A binder for this site has to cover exposed leucine, isoleucine and alanine side chains while making room for the acids and bases around them. The site belongs to a DUF6973 domain-containing protein from Plastoroseomonas hellenica and is mostly helical, and the binder was a 113-residue nanobody. All structures and outcomes here were computed, not measured.

Target sequence: MTGIIKTLMAMNPTERSTLWSVLTANPRNALVLKEAHSEALSWSKVISYAFLKDLPEAQKEERAEASRNNGPADAVRHGYWSALLSSKLSYNDAMRVVFAHEADQIRSEDPLVKLASTMDLHNNQVGLDIGALAKGAANEVLREAVLKALFEGRLRFIEPKTGKLVPTKSLQPSS

Starting nanobody, numbered sequentially along the chain: QVQLQESGGGLVQAGGSLRLSCAASGNITSSTPYGWYRQAPGKEREFVAAIDRYGSTYYADSVKGRFTISRDNAKNTVYLQMNSLKPEDTAVYYCASGYGKYWGQGTQVTVSS

Predicted structure:
């Protein structure tokens, strides 16, 4: 209880209200929400170092961090997070959670915050579709599906050079 | 509204093959996604395979390399080709669409050893 309350209080008001509604409808959803967050964050960190083994260590971290912040690994994190949710929750509850997570940010007066939220909503929809099709599938199945979506150009990231939303091509942030 | 009807189930010996069909009708398009699920007696329904709106396919680890999902848009039919069948594949197989909103009645597959 204390850990859940602390987590809820750290969220924006719309996300907090939505998650409270989902939790009160089915308390077992608390574990789904917590594990999906942790699993997506953990895997996105691992994948952000993909294909960087030949770089100096300082450059590896710089490139990986860029990928995790509005880059390809960030796209994977949102796609995978959303797939985990729709795989384990009802589609409507998963959709409500991912929308509520971005609801206040999409209305931001800061153009970069608004653009990042637009990117996240796109990637979340791709993930929702994957998880809803593969309900109850093992995490590896969902990860594989999200990577297929990335390499097929179905996810979006913010290209650093142009500041625009562009389709993903690879796990590397620089191009 | 979407209606789904499975067919092609039956009894088959271990190592054999079987092809399931799912005829779809109603409010569907060439981009309609489909999934196959199965449920053995006393077990929860589990994911088997899916084909999304882009034609990408996904498989449970237990069937990967042995089962193939495909779609024939001209016939509004989704197939599950099941090769190298094992007794553990014995279940009622269900076709689904609409992200779990629409389900077929199921078709029994029994794999004898």
């Amino acid at each position: 209880m204390t850990g859940i309350i602390k987590t809820l209080m750290a969220m924006n008001p719309t996300e907090r209200s939505t998650l409270w509604s989902v939790l009160t409808a089915n308390p077992r959803n608390a574990l789904v929400l917590k594990e999906a967050h942790s699993e997506a964050l953990s895997w996105s960190k691992v994948i952000s170092y993909a294909f960087l083994k030949d770089l100096p260590e300082a450059q590896k971290e710089e490139r990986a961090e860029a990928s995790r912040n509005n880059g390809p690994a960030d796209a994977v994190r949102h796609g995978y997070w959303s797939a985990l949710l729709s795989s384990k929750l009802s589609y409507n509850d998963a959709m409500r959670v991912v929308f509520a997570h971005e609801a206040d940010q999409i209305r931001s007066e800061d153009p970069l915050v608004k653009l990042a939220s637009t990117m996240d909503l796109h990637n979340n929809q791709v993930g929702l579709d994957i998880g809803a099709l593969a309900k109850g599938a093992a995490n590896e199945v969902l990860r594989e599906a999200v990577l297929k979506a990335l390499f097929e150009g179905r996810l979006r990231f913010i290209e650093p050079k142009t500041g625009k939303l562009v389709p993903t091509k690879s796990l590397q942030p620089s191009s | 509204q979407v209606q789904l009807q499975e067919s092609g189930g039956g009894l088959v010996q271990a190592g054999g093959s079987l092809r399931l069909s799912c005829a779809a009708s109603g409010n569907i398009t060439s981009s309609t996604p489909y999934g196959w699920y199965r449920q053995a007696p006393g077990k929860e329904r589990e994911f088997v395979a899916a084909i999304d709106r882009y034609g990408s396919t996904y498989y449970a680890d237990s069937v990967k390399g042995r089962f193939t999902i495909s779609r024939d848009n001209a016939k509004n039919t989704v197939y599950l080709q099941m090769n190298s069948l094992k007794p553990e594949d014995t279940a009622v197989y269900y076709c689904a669409s609409g992200y779990g909103k629409y389900w077929g009645q199921g078709t029994q597959v029994t794999v004898s050893s």

In the starting model, the nanobody's P33 and A50 rested on target L133, while Y99 in CDR3 lay across Y91, D129, A132 and L133. CDR2 paired D52 with target R154 and R53 with D129, and framework residues Y37, F47 and K64 also reached the target. Each mutant was compared with the best design so far, the parent.

The I51Y/R53E mutant was predicted to perform far worse than the parent, and had no reliable pose. In CDR2, I51 had only grazed target L133, but R53 had formed a salt bridge with D129. Glutamate would put acid against acid, although the bulky tyrosine could also have been responsible.

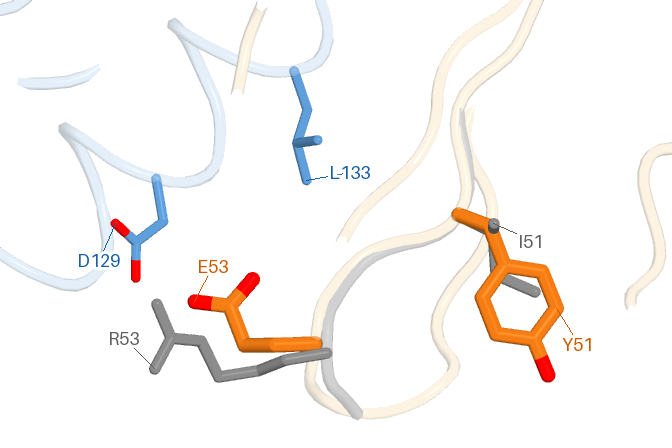
R53E and I51Y laid onto the parent's pose near target D129 and L133, with old side chains gray, new ones orange and target residues blue. Throughout, dashed lines are the polar contacts of just the one model drawn; some don't hold up in repeat predictions, and the text doesn't count them.

With S56Y/Y99R in place, predicted binding was far weaker, and the nanobody could not be placed confidently. S56 in CDR2 had hydrogen-bonded to target E152, and Y99 to D129. Arginine might pair with that acid, but would be a poor substitute for a ring spread over four target residues.

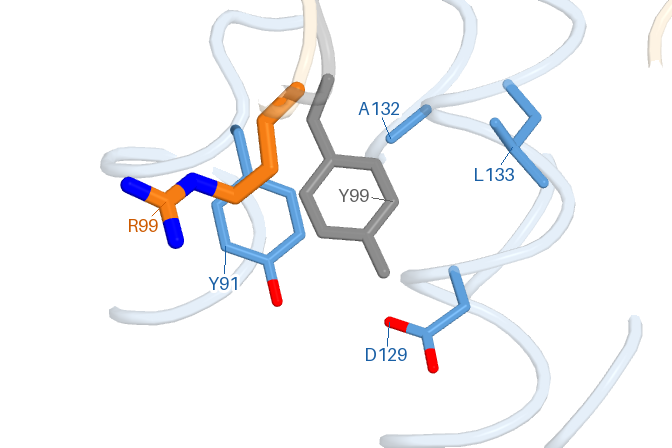
Y99R laid onto the parent's pose beside target Y91, D129, A132 and L133.

Our model estimated that Y58I/Y99L boosted binding, and this mutant became the parent. In CDR2, I58 kept the tyrosine's packing on target A145 but gave up its hydrogen bond to R154. L99 held on to Y91 and A132 while losing D129 and L133. These losses do not explain the gain, though a compact isoleucine may suit the nonpolar surface around A145.

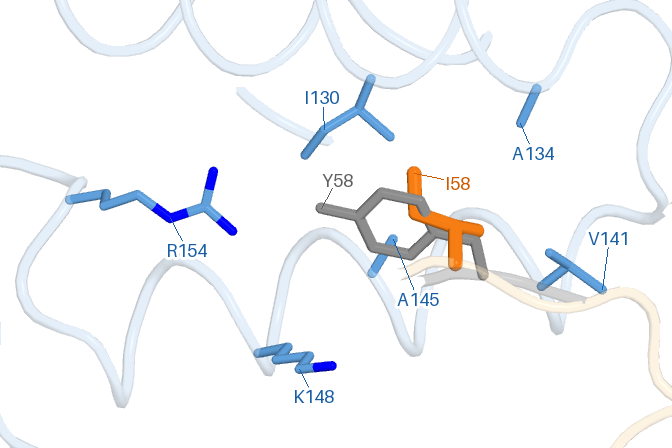
Y58I with target I130, A134, V141, A145, K148 and R154.

The I58R/Y59G form fared far worse in the prediction, which found no convincing pose. Arginine put a charge where I58 had packed on target A145. Y59 had hardly met V141, but glycine there may have loosened the strand carrying position 58.

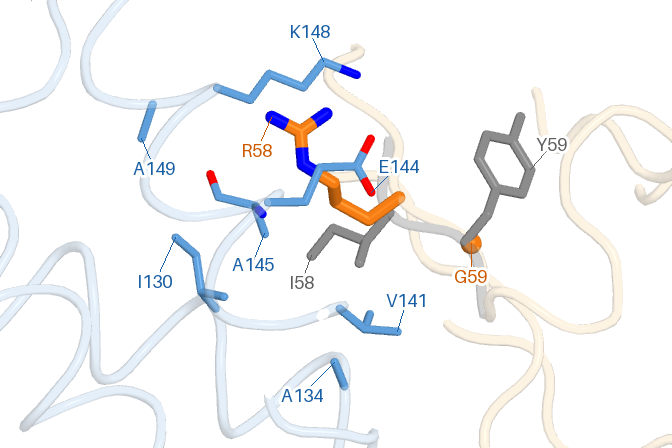
I58R and Y59G laid onto the parent's pose near target V141, A145 and K148.

With D52R/Y54D, computed binding fell sharply and the pose became uncertain. Both CDR2 residues had engaged target R154, D52 through a salt bridge and Y54 by packing. Arginine at 52 would face a like charge, and moving the acid to 54 apparently did not compensate.

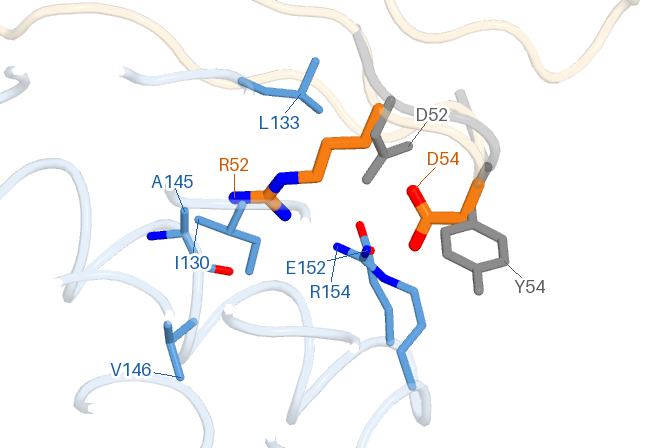
D52R and Y54D laid onto the parent's pose near target L133, E152 and R154.

The model estimated that S56L/L99Y strengthened binding. Leucine traded the serine's hydrogen bond to target E152 for packing on K148, A149 and R154, plausibly using the greasy stems of the two basic residues. The restored Y99 regained L133 and its hydrogen bond to D129. Either mutation could have helped, and the new parent carried S56L/Y58I relative to the start.

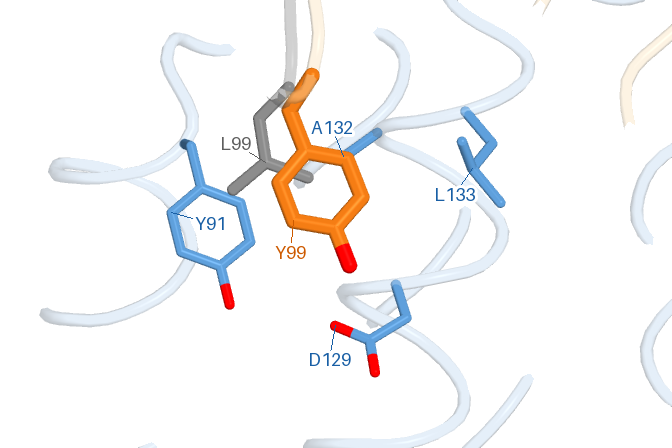
L99Y against target Y91, D129, A132 and L133.

Y34F/L56S was predicted to perform on a par with the parent, which was kept. Position 34 in CDR1 only brushed target L133 with either ring. S56 replaced the leucine's packing with hydrogen bonds to E152 and R154. Position 56 therefore seems to accept either arrangement, hinting that the restored Y99 mattered in the preceding gain.

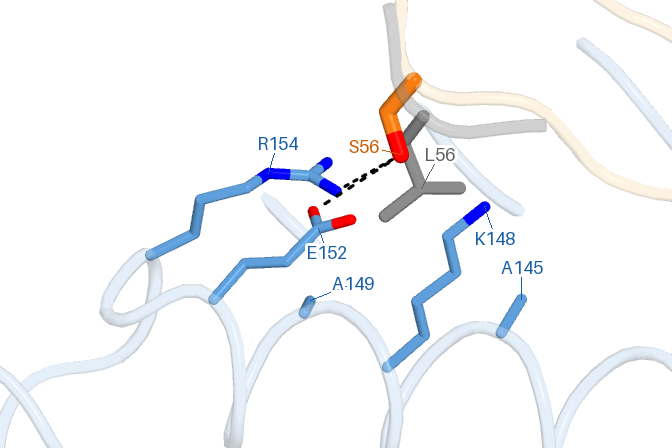
L56S among target K148, A149, E152 and R154.

With P33A/I58L, the target was engaged far less well in the model, and no dependable pose emerged. P33 in CDR1 had packed on target L133, and I58 in this parent touched both I130 and A145. Alanine loses proline's rigidity and leucine branches farther from the backbone than isoleucine, so either could have spoiled the fit.

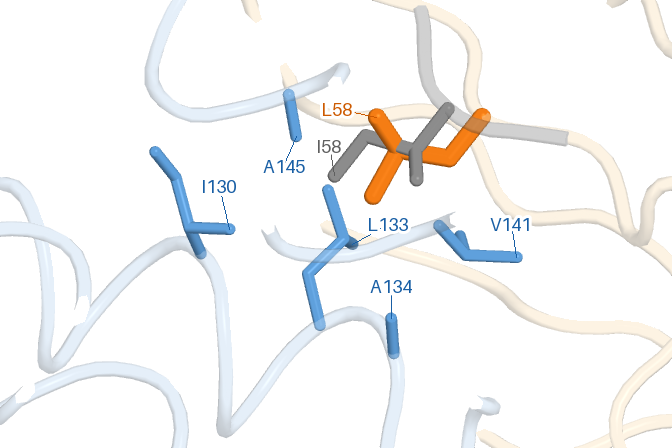
I58L near target I130, L133, A134, V141 and A145.

Our model estimated that Y34I/G55W greatly diminished binding, leaving the placement unresolved. Y34 had barely reached target L133, and G55 in CDR2 barely reached R154, so lost contacts explain little. Glycine permits backbone angles that other residues resist, and the loop may have needed them.

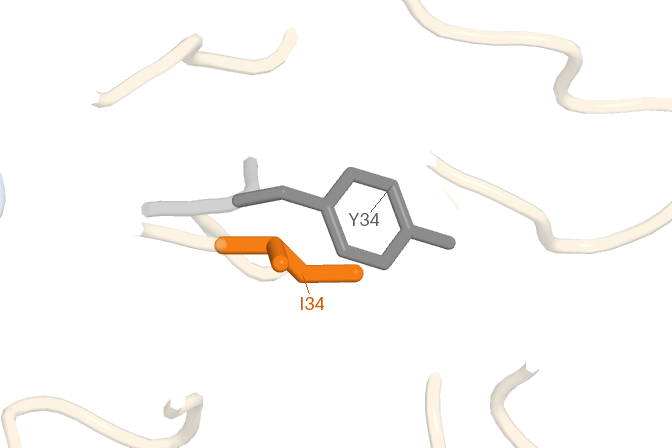
Y34I, with no target residue close enough to be drawn.

The R53Y/I58L form was predicted to do far worse and also lacked a trustworthy pose. R53 was by now only in marginal contact with target D129, whereas I58 packed on I130 and A145. A second failure involving I58L cast suspicion on leucine, though it was never tested alone.

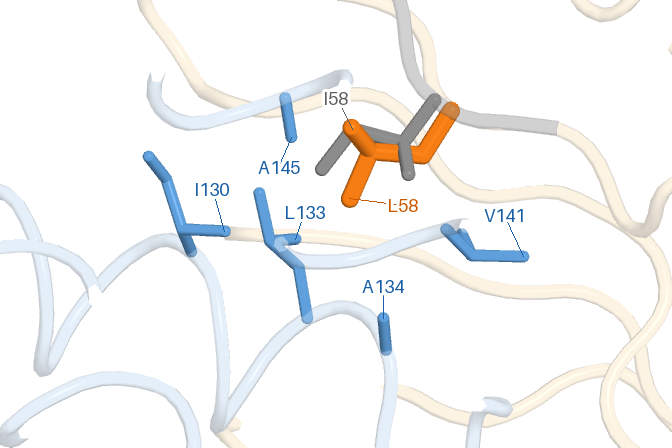
I58L beside target I130, L133, A134, V141 and A145.

With G55D/T57A in place, expected binding was far poorer. T57 in CDR2 had held target K148 through both backbone and side-chain hydrogen bonds, while alanine scarcely touched it. D55 made no lasting contact, despite the glycine having sat near R154. Both the lost bonds and a strained loop are plausible causes.

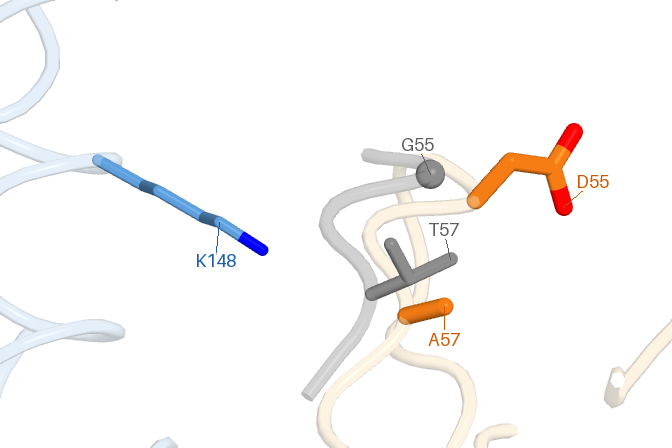
T57A and G55D with target K148.

The model estimated a large loss of binding for Y54F/Y59D and could not settle on a pose. Y54 had packed on target R154 and bonded to it through the backbone, both of which phenylalanine should allow. That points tentatively to D59, which replaced a ring at the edge of V141 with an acid, near a target helix already bearing E140 and E144.

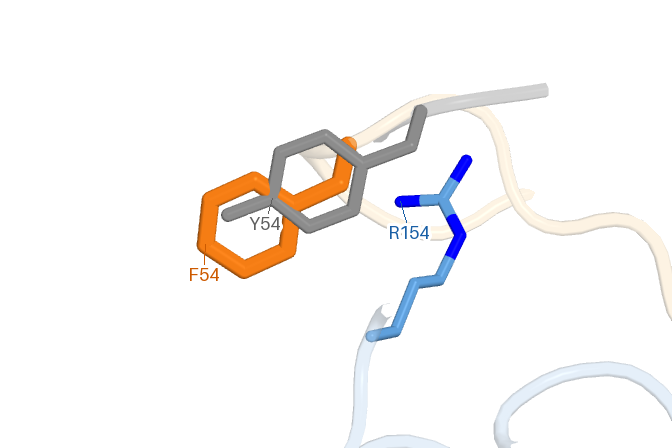
Y54F beside target R154.

P33R/G55A performed far worse than the parent in the prediction, again without a credible pose. Arginine brought a long, charged side chain to where proline had rested on target L133. Even alanine would restrict the backbone at 55, where glycine had made little contact with R154.

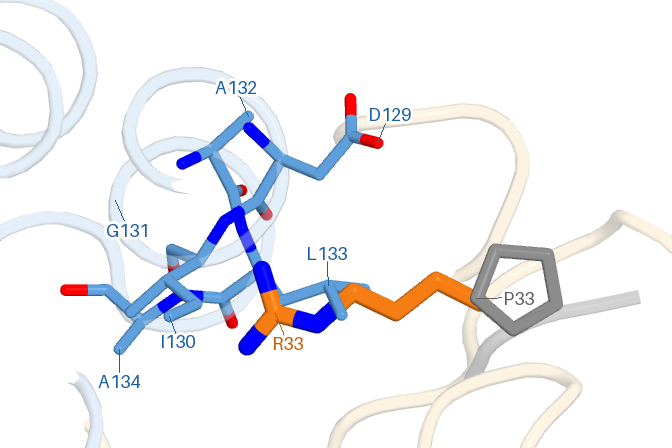
P33R laid onto the parent's pose along target D129 through A134.

With T57I/Y59R, the target was predicted to be engaged about as well as by the parent, which stayed. I57 lost the hydrogen bonds to target K148, and R59, like the tyrosine, only skimmed V141. Elsewhere, I58 gained packing on A134, and the nanobody's D61 was no longer close to the like-charged E144. These shifts may have offset the loss, but the K148 bonds were evidently dispensable here, making G55D more suspect in the earlier pair.

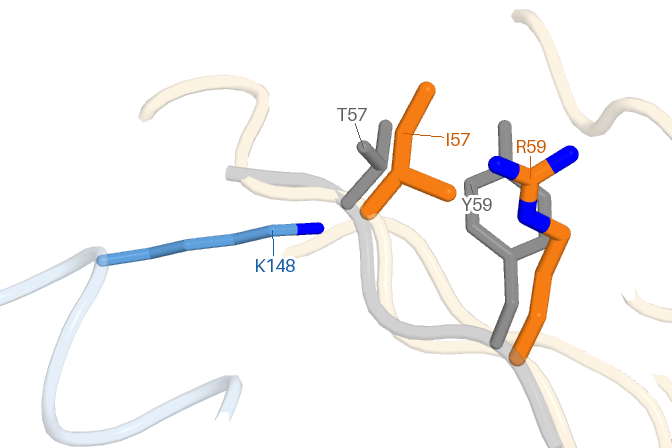
T57I and Y59R with target K148.

Our model estimated that L56K/Y99R weakened binding. K56 formed a salt bridge with target E152, but R99 kept only Y91 of the tyrosine's four partners. The nanobody's P33 and Y37 lost contacts with L133, and Y54 with R154, although D52 and I58 picked up L133 and I58 also reached A134. The new charge pair apparently could not make up for the lost packing.

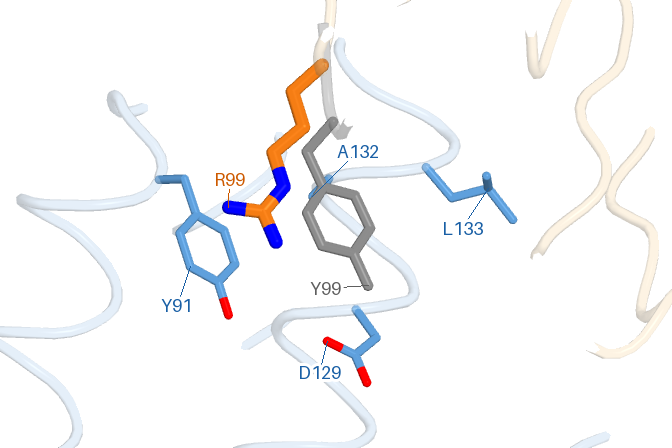
Y99R near target Y91, D129, A132 and L133.

The D52Y/I58M form was predicted to bind less well, and it adopted a different pose. The salt bridge to target R154 and the packing on I130 and A145 were gone. Instead, Y52 packed on and hydrogen-bonded to D110 and the L112 region, while M58 lay on P111 and L112. The move suggests that one or both original residues helped hold the nanobody at its site.

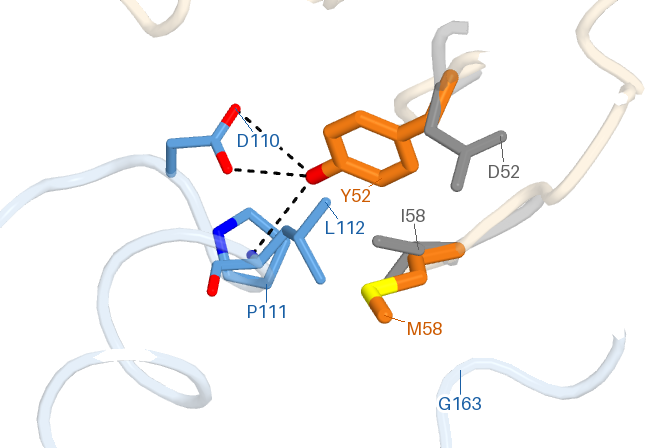
I58M and D52Y near target D110, P111 and L112, with the old binder laid onto the new pose.

With Y54R/K101Q in place, predicted binding improved, and this mutant became the parent. R54 still packed on target R154, but lost the backbone hydrogen bond and brought like charges together. Arginines can stack, and nearby D52 may have eased the repulsion. Position 101 in CDR3 made no steady contact before or after. Meanwhile Y34 took over from P33 on L133, and I58 added L133 and A134. That broader packing may explain the gain, though neither mutation can be credited alone.

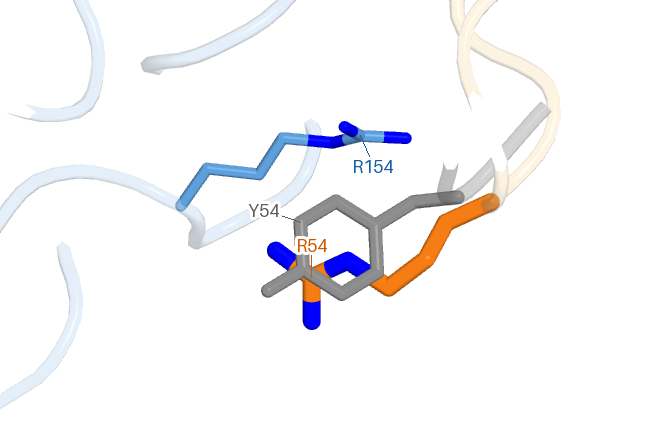
Y54R beside target R154.

The model estimated that D52F/Y99N greatly reduced binding, with no well-defined pose remaining. Phenylalanine could not keep the salt bridge to target R154, and asparagine was probably too small and polar to replace the ring over Y91, A132 and L133.

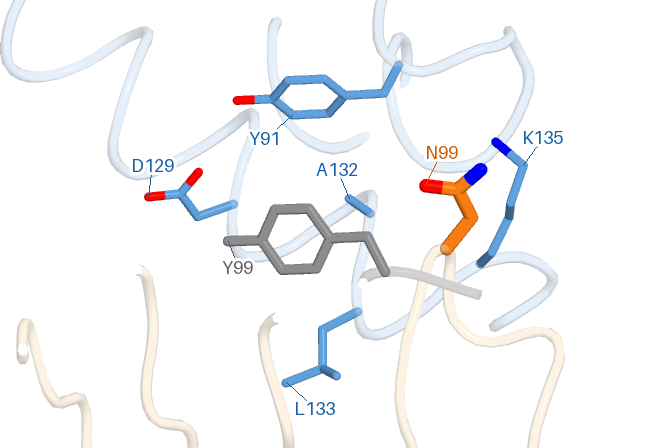
Y99N near target Y91, D129, A132, L133 and K135.

The best design overall carried Y54R/S56L/Y58I/K101Q. It was predicted to bind far better than the start, with a confidently modelled interface.

Final sequence: QVQLQESGGGLVQAGGSLRLSCAASGNITSSTPYGWYRQAPGKEREFVAAIDRRGLTIYADSVKGRFTISRDNAKNTVYLQMNSLKPEDTAVYYCASGYGQYWGQGTQVTVSS

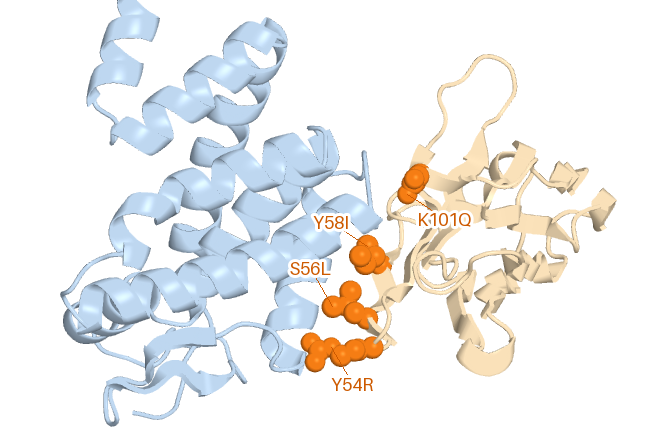
The final complex, with the target pale blue, the nanobody pale orange and side chains that differ from the start as orange spheres.

For this target, the predictions favor nonpolar packing around L133, flanked by a few polar anchors. Isoleucine at nanobody position 58 covered target I130, L133, A134 and A145, with Y34 and A50 also on L133. Tyrosine at 99 combined broad packing with a hydrogen bond to D129, though leucine was workable. Aspartate at 52 supplied the partner for R154. Framework Y37 on K135, F47 on A134 and A137, and K64 paired with E144 persisted but were never varied. There was more latitude at 54 (tyrosine or arginine), 56 (leucine or serine) and 57 (threonine or isoleucine).

The predictions argue against replacing D52, G55 or P33, against leucine, methionine or arginine at 58, against arginine or asparagine at 99, and against glycine or aspartate at 59. Because mutations came in pairs, these cautions rest on recurring patterns and chemistry rather than isolated effects.